Nanobody mutations against a deazaflavin-dependent oxidoreductase

The surface this nanobody covers is a patchwork of helices, strands and loops, with hydrophobic residues lying near charged ones. It belongs to a nitroreductase family deazaflavin-dependent oxidoreductase from Alphaproteobacteria. Every structure and binding outcome here comes from computer prediction, and none has been measured in the laboratory.

Target sequence: MSTPKFDDIPKDINALIAAHIKQYLTDPEAAHMWDARPVGLPGEATTLLLTTIGRKSGEPRHVPLLYVDDGDGYLIIGSKGGNVDHPVWFLNLQANPECEIRVGAPPIKARARVLEGDERARAWKKITDLHHVYAKYQARADRQIPVVRLEPIKE

Starting nanobody: QVQLQESGGGLVQPGGSLRLSCAASGRIDDIDPMSWFRQAPGKEREFVAVAGEPPYGAFYADSVQGRFTVSRDDAKNTVYLQMNSLKPEDTAVYYCAIRRGGFSPYDFSYWGQGTQVTVSA

Structure prediction before any mutation:
Amino acid sequence: MSTPKFDDIPKDINALIAAHIKQYLTDPEAAHMWDARPVGLPGEATTLLLTTIGRKSGEPRHVPLLYVDDGDGYLIIGSKGGNVDHPVWFLNLQANPECEIRVGAPPIKARARVLEGDERARAWKKITDLHHVYAKYQARADRQIPVVRLEPIKE
Amino acid sequence: QVQLQESGGGLVQPGGSLRLSCAASGRIDDIDPMSWFRQAPGKEREFVAVAGEPPYGAFYADSVQGRFTVSRDDAKNTVYLQMNSLKPEDTAVYYCAIRRGGFSPYDFSYWGQGTQVTVSA
Repeated sequence: MSTPKFDDIPKDINALIAAHIKQYLTDPEAAHMWDARPVGLPGEATTLLLTTIGRKSGEPRHVPLLYVDDGDGYLIIGSKGGNVDHPVWFLNLQANPECEIRVGAPPIKARARVLEGDERARAWKKITDLHHVYAKYQARADRQIPVVRLEPIKE
Repeated sequence: QVQLQESGGGLVQPGGSLRLSCAASGRIDDIDPMSWFRQAPGKEREFVAVAGEPPYGAFYADSVQGRFTVSRDDAKNTVYLQMNSLKPEDTAVYYCAIRRGGFSPYDFSYWGQGTQVTVSA
């Protein structure tokens, strides 16, 4: 029996992701709160839908993510469970930092910014205070896990 | 590299009990949530229980709360699902999984092969 890689998502999980994306695209208020118990967190967690431009295809790509509020922006993490490879959405944002986000609401335009230095350190502390497991993922990773701030663009 | 192997499934009468085991090869840290999911014929895979990260402990789907208990034996790299007061609607293939995702709610990286539980009169 082969060991699955991090990118090997079973078909039934893809169906769950597709259903959450569909719900976010049609009813973002309903899709915003998610039952986080399957990931070991108590109760409901907020999600956003991130839409990036595929770096290879040029087509829009949707991914539902947990996030942390940070003033007028939103924090997301490229941890991939401590895997050496970055998530595809992060690679897409590196190629094109312009994106759309749905935060329980219709889409707004945003720009991704990879946090560095003291700003990253403060964000990382905020994130790990809420989700302790990410400190352990960082300890496993042979790279610094990127913290990305999604910043709404004024009309 | 983690491989997961479920065992303990079988045929049981309503009201009966089963104990599922999920053994992991390789080392599992105490912070790696180990979850049970199930899939009934014609339905999507659904969450059952998780041995969550400290300090949060275990969590259960509403449909099994009070009847199922998840536990871990970290020395044996094993998680258990004690299923009591079984009902026909509990019939499914039961899967264990380890969460090693990023900020995605569906980021489970390793899955077992599944074990069949059948509850019938």

Numbering runs sequentially along each chain and follows no antibody scheme. Mutations are always in the binder, and each variant is made from, and compared with, the best design so far.

1. Problem: Binder Phe59 in CDR2 rests on target Arg37, while Tyr106 in CDR3 touches target Leu16, Ile17, Trp34 and Pro64 and hydrogen-bonds to His20. What does F59V + Y106A do? Solution: Computed binding goes down, and no reliable complex emerges. Stripping the tyrosine ring from its hydrophobic patch is a plausible cause, though Phe59 loses its ring too.

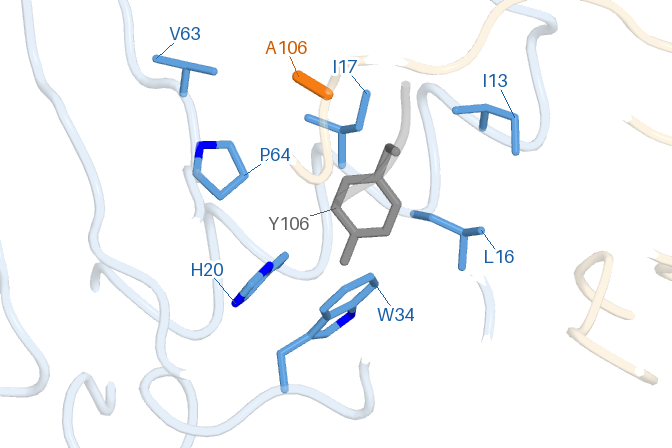
Y106A, laid onto the earlier pose near target Leu16, Ile17, His20 and Trp34, with the old side chain gray, the new one orange and the target blue. Throughout, dashed lines are the polar contacts of just the one model drawn; the text goes by what most predictions agree on, which may be fewer bonds.

2. Problem: Binder Val50 in CDR2 lies against target Gly40, and Ser109 in CDR3 grazes target Pro4. How does V50W + S109T fare? Solution: Predicted affinity is lower, and the binder's placement is uncertain. Tryptophan may be too bulky so close to the target's backbone, although the threonine could contribute.

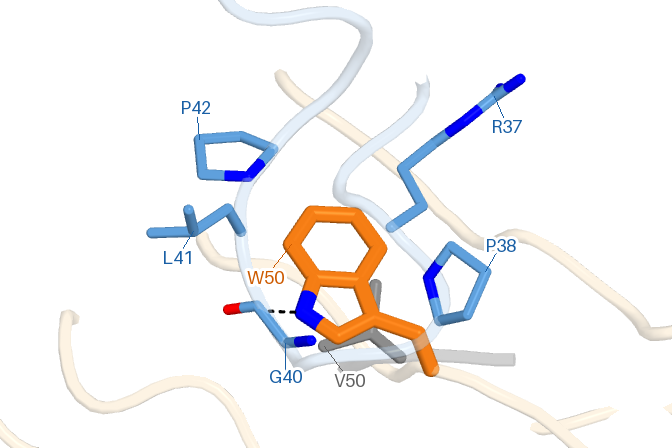
V50W beside target Pro38, Gly40 and Leu41.

3. Problem: Binder Asp29 in CDR1 forms a salt bridge with target Arg140. What follows from lengthening it with D29E? Solution: Computed binding is about the same, so the starting design stays. Glutamate keeps the bridge, suggesting that either acid can reach the flexible arginine.

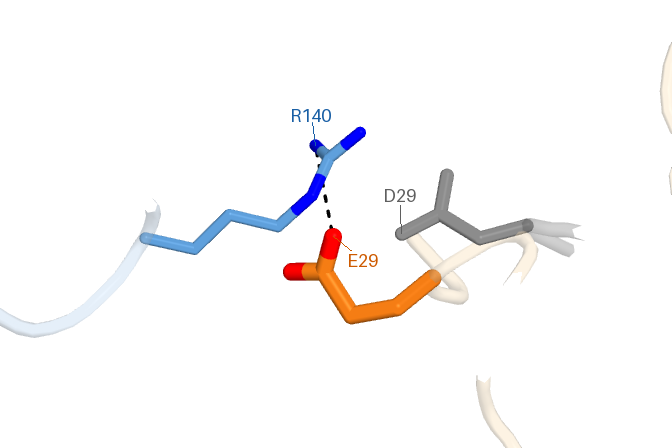
D29E with target Arg140.

4. Problem: Binder Tyr56 in CDR2 touches target Leu41 and Pro42. Arg100 in CDR3 makes a backbone hydrogen bond with target Gly81 and lies against the similarly charged Arg140. What is the effect of Y56F + R100V? Solution: The pair is predicted to impair binding, and yields no dependable pose. Any relief of charge repulsion seems outweighed by something else, perhaps lost arginine packing or the missing tyrosine hydroxyl.

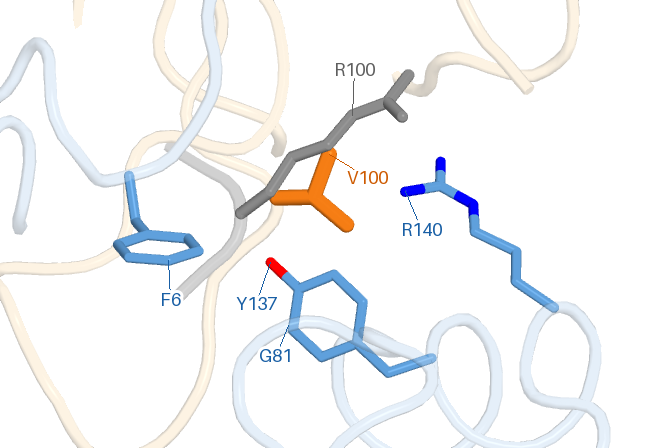
R100V near target Gly81, Tyr137 and Arg140.

5. Problem: Binder Val50 sits against target Gly40. What happens with V50Y alone? Solution: The mutation is computed to be unfavorable, with no trustworthy pose. Together with the tryptophan variant, this suggests there is little room here for a large aromatic ring.

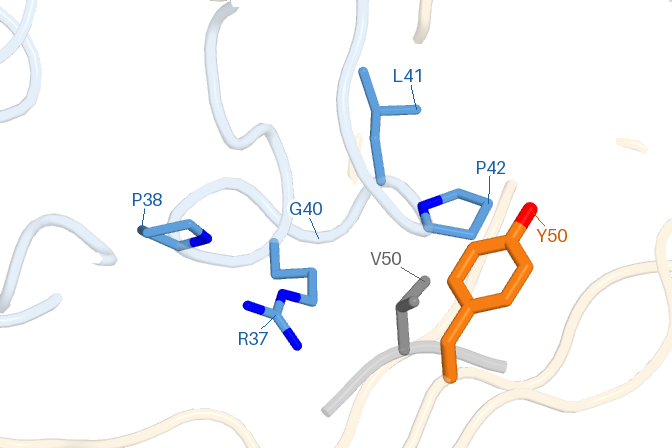
V50Y beside target Pro38, Gly40 and Leu41.

6. Problem: In CDR3, the backbone of binder Gly102 hydrogen-bonds to target Tyr134, and Ser104 only brushes target Pro64 and Leu65. What comes of G102S + S104Y? Solution: Computed binding goes up, and this becomes the best design so far. Ser102 keeps the backbone bond, Tyr104 lies across target Val63, Pro64 and Leu65, and binder Asp107 gains a hydrogen bond to the backbone of target Gly81. The ring probably covers hydrophobic surface that serine left open, but neither mutation is tested alone.

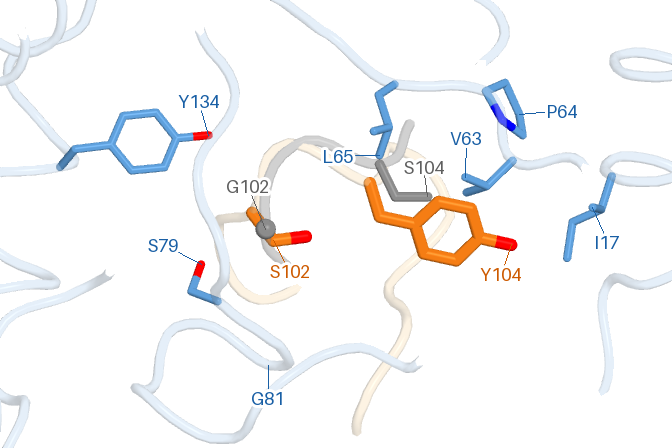
S104Y + G102S with target Val63, Pro64, Leu65 and Tyr134.

7. Problem: In CDR3, binder Arg99 rests on target Val39. Phe103 makes a backbone hydrogen bond with target Leu66 and nestles among residues including Val68, Ile76, Ile77 and Tyr134. How does R99S + F103D compare? Solution: The result is a large predicted loss. The binder shifts, Ser99 has no lasting contact, and Asp103 instead hydrogen-bonds to target Ser79 and touches Tyr137. A charge likely suits the hydrophobic site poorly, but losing Arg99 could account for the drop by itself.

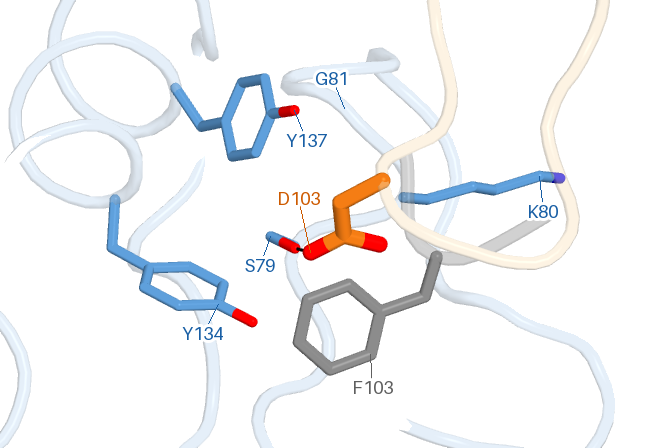
F103D near target Ser79, Tyr134 and Tyr137, with the old binder laid onto the new pose.

8. Problem: Binder Arg100 touches target Gly81 and Gly82, close to Arg140, and Phe103 occupies its hydrophobic site by target Leu66. What does R100D + F103S do? Solution: Predicted affinity is higher, and both mutations are carried forward. In a shifted pose, Asp100 meets target Lys80, while Ser103 touches Leu65 and Ile76 and hydrogen-bonds to the backbones of Leu66 and Ile77. Binder Arg27 in CDR1 gains a salt bridge with target Asp142, as binder Asp29 loses its bridge. Removing charge repulsion and satisfying backbone groups may both help; their shares are unknown.

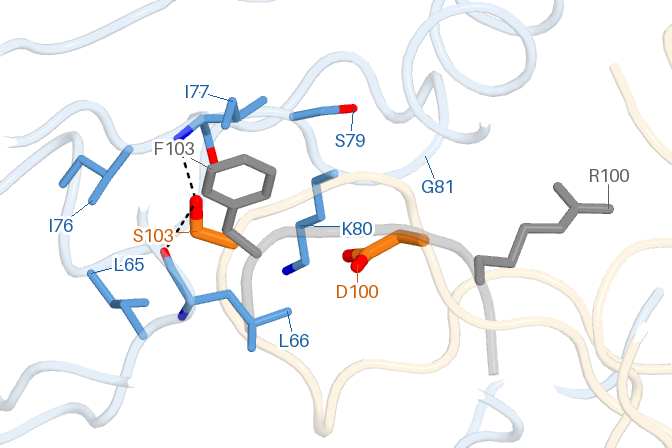
F103S + R100D with target Leu66, Ile76, Ile77 and Lys80.

9. Problem: Binder Tyr56 rests on target Pro42, and Gly101 in CDR3 skims target Ser79, Tyr134, Tyr137 and nearby residues. What is the effect of Y56H + G101K? Solution: Predicted affinity is essentially unchanged, and neither mutation is kept. His56 still touches the target proline, and Lys101 leans on target Tyr137. Both seem tolerated, unless their effects cancel.

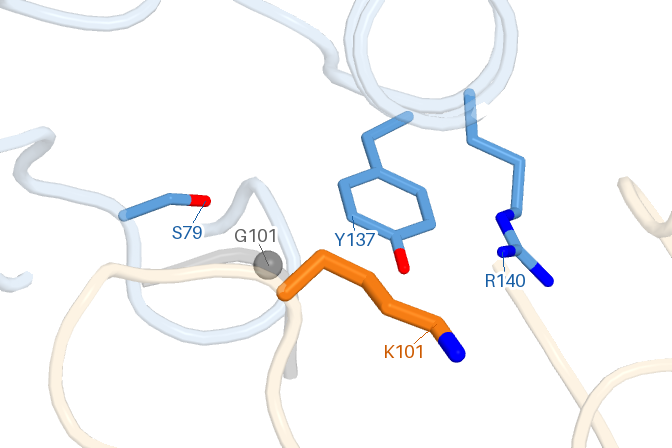
G101K near target Ser79, Tyr137 and Arg140.

10. Problem: Binder Tyr56 contacts target Pro42, and Asp100 contacts target Lys80. How does Y56F + D100V fare? Solution: Computed binding goes down. Phe56 keeps the proline contact, while Val100 touches target Gly81 in place of the lysine. An acid probably suits this positively charged neighborhood better, although valine is only ever tried here alongside Y56F.

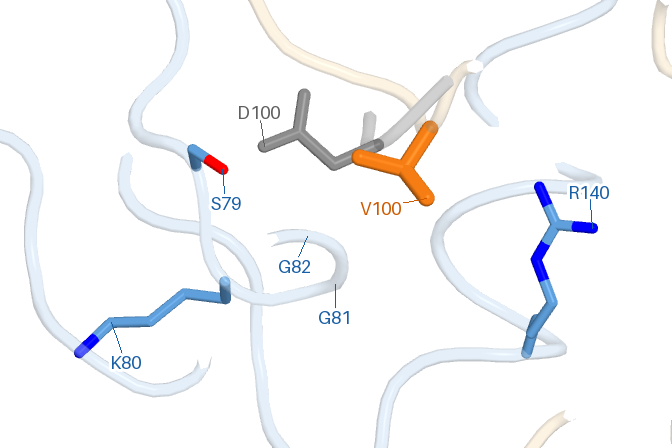
D100V with target Lys80, Gly81 and Arg140.

11. Problem: Binder Ser102 lies against target Ser79. What follows from S102N? Solution: This mutation is predicted to impair binding severely. Asn102 touches target Gly78 as well as Ser79, and binder Arg27 loses its hydrogen bond to the backbone of target Arg140. The contacts hardly explain so large a drop; the larger side chain may crowd the target loop.

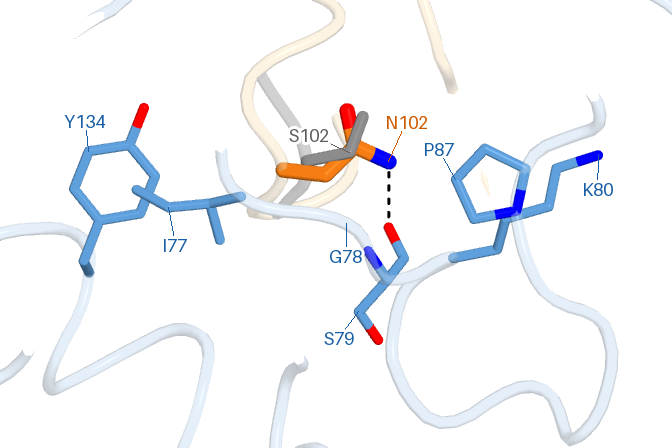
S102N beside target Gly78, Ser79 and Tyr134.

12. Problem: Binder Ser103 hydrogen-bonds to the backbones of target Leu66 and Ile77, and Pro105 in CDR3 sits on target Trp34 and Leu66. What happens with S103Y + P105A? Solution: Predicted affinity is far lower, and no convincing complex forms. Phenylalanine once fitted at position 103, so bulk alone is an incomplete explanation. The shifted loop may now depend on the serine's hydrogen bonds, the proline's stiffness, or both.

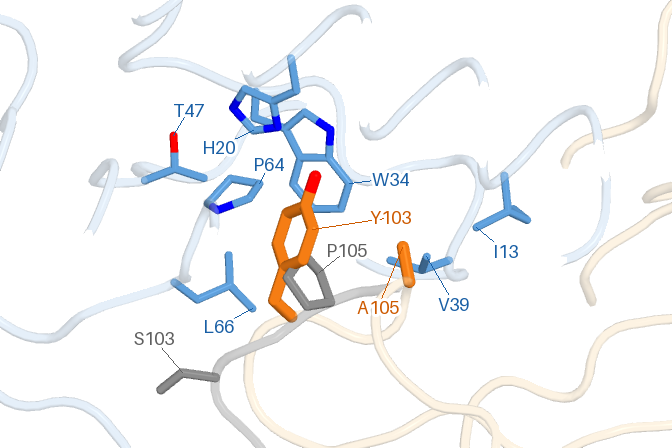
S103Y + P105A, laid onto the earlier pose near target Trp34, Pro64 and Leu66.

13. Problem: Binder Tyr56 touches target Pro42, and Arg99 touches target Val39. What comes of Y56P + R99L? Solution: The pair is computed to be strongly unfavorable. The binder moves, Pro56 makes no stable contact, Leu99 only grazes target Ile13 and Val39, and binder Arg27 loses its hold on target Arg140, Ala141 and Asp142. Proline may distort CDR2, and leucine may be a poor stand-in for arginine.

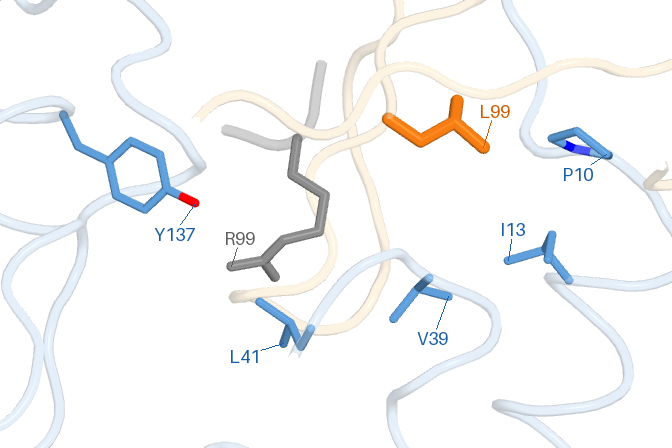
R99L near target Ile13, Val39 and Leu41.

14. Problem: Binder Arg99 lies against target Val39. What does R99S do by itself? Solution: Computed binding goes down sharply. The backbone of Ser99 hydrogen-bonds to target Arg140, but the Val39 contact disappears, as do those of binder framework Arg45 with target Pro10 and Lys11. The arginine seems more important than its modest packing implies, perhaps because it helps position CDR3.

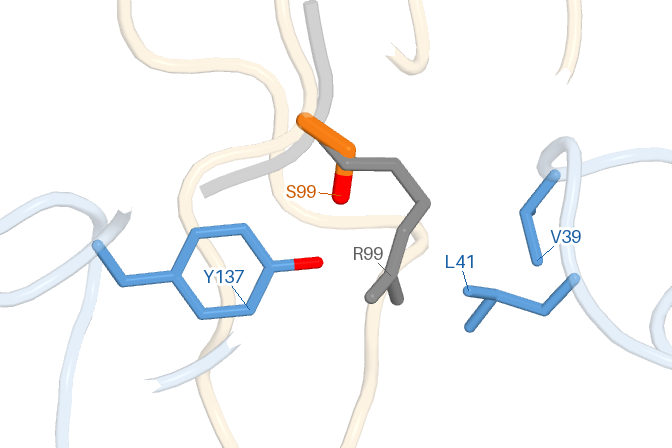
R99S near target Val39, Leu41 and Tyr137.

15. Problem: Binder Arg99 contacts target Val39, and Ser102 contacts target Ser79. How does R99F + S102Y compare? Solution: A large predicted loss follows, with no reliable pose. Each position has already responded badly to a single mutation, so either ring could be responsible.

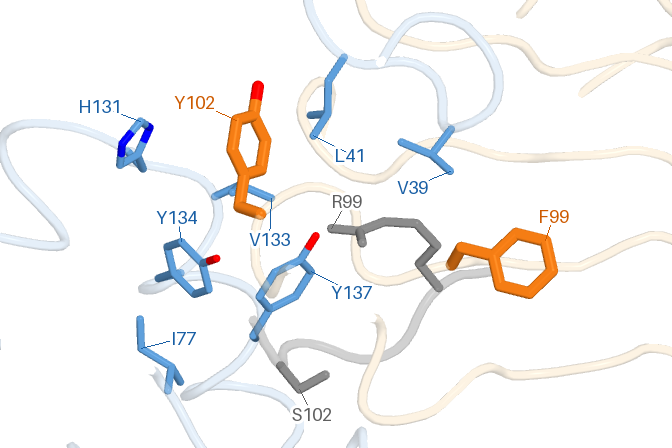
S102Y + R99F, laid onto the earlier pose near target Val39, Ile77 and Tyr134.

16. Problem: Histidine offers a polar ring where binder Arg99 meets target Val39. What is the effect of R99H? Solution: Predicted affinity is much lower, and the pose is uncertain. Histidine is shorter and mostly uncharged. Like the other replacements, it suggests that arginine's reach, charge or both matter here.

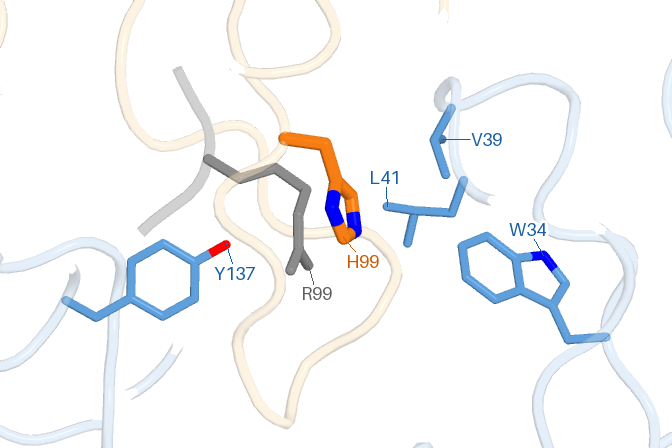
R99H near target Trp34, Val39 and Tyr137.

17. Problem: Binder Gly101 makes only glancing contact with target Ile77, Ser79, Gly81, Tyr134 and Tyr137. What happens with G101S? Solution: The mutation is predicted to improve binding and is kept. Ser101 hydrogen-bonds to the backbones of target Gly78 and Lys80, touches Tyr137, and bonds through its own backbone to Tyr134. Binder Asp100 now hydrogen-bonds to target Ser79, though binder Asp32 loses a salt bridge with target Arg140. A short hydroxyl side chain apparently serves backbone groups that glycine and lysine leave unused.

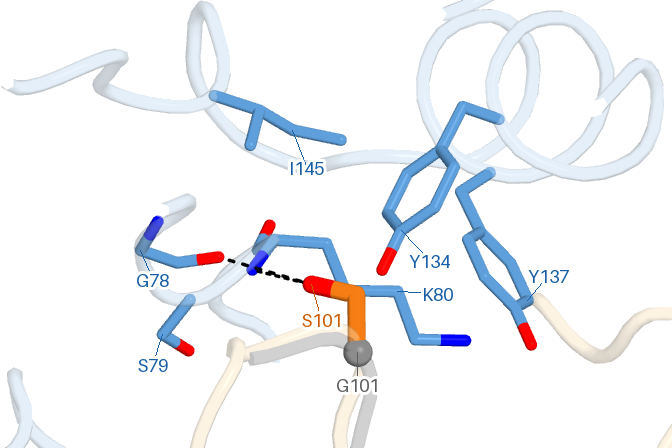
G101S with target Gly78, Lys80, Tyr134 and Tyr137.

The best design overall carries R100D + G101S + G102S + F103S + S104Y, all in CDR3. Its computed binding is far better than the starting nanobody's, and its interface is predicted with confidence.

Final nanobody: QVQLQESGGGLVQPGGSLRLSCAASGRIDDIDPMSWFRQAPGKEREFVAVAGEPPYGAFYADSVQGRFTVSRDDAKNTVYLQMNSLKPEDTAVYYCAIRDSSSYPYDFSYWGQGTQVTVSA

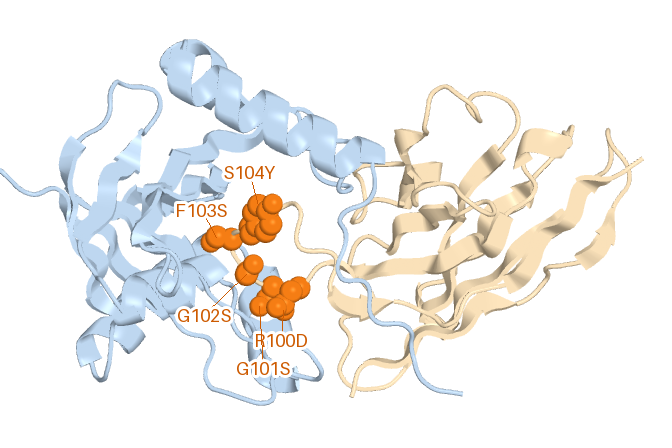
The whole final complex, with the target pale blue, the binder pale orange and side chains that differ from the start as orange spheres.

For this target, the predictions favor a CDR3 with short polar residues followed by rings. Binder Asp100 and serines 101 to 103 fit along target residues 76 to 80, with Ser101 and Ser103 bonding to target backbone. Tyr104, Pro105 and Tyr106 then cover hydrophobic surface on target Val63 to Leu66, Trp34, Leu16 and Ile17. Support is most direct for Ser101, Ser102 and Arg99, where single mutations isolate the effect.

Around that core, the modelled interface uses charged CDR1 residues against target Lys136 and Asp142, a compact Val50 against target Gly40, and framework residues against the target's N-terminal stretch. The predictions argue against replacing binder Arg99, enlarging Ser102 or placing a large aromatic at position 50. Less certainly, since these come only in pairs, they disfavor valine at 100, aspartate or tyrosine at 103, proline at 56, and alanine at 105 or 106.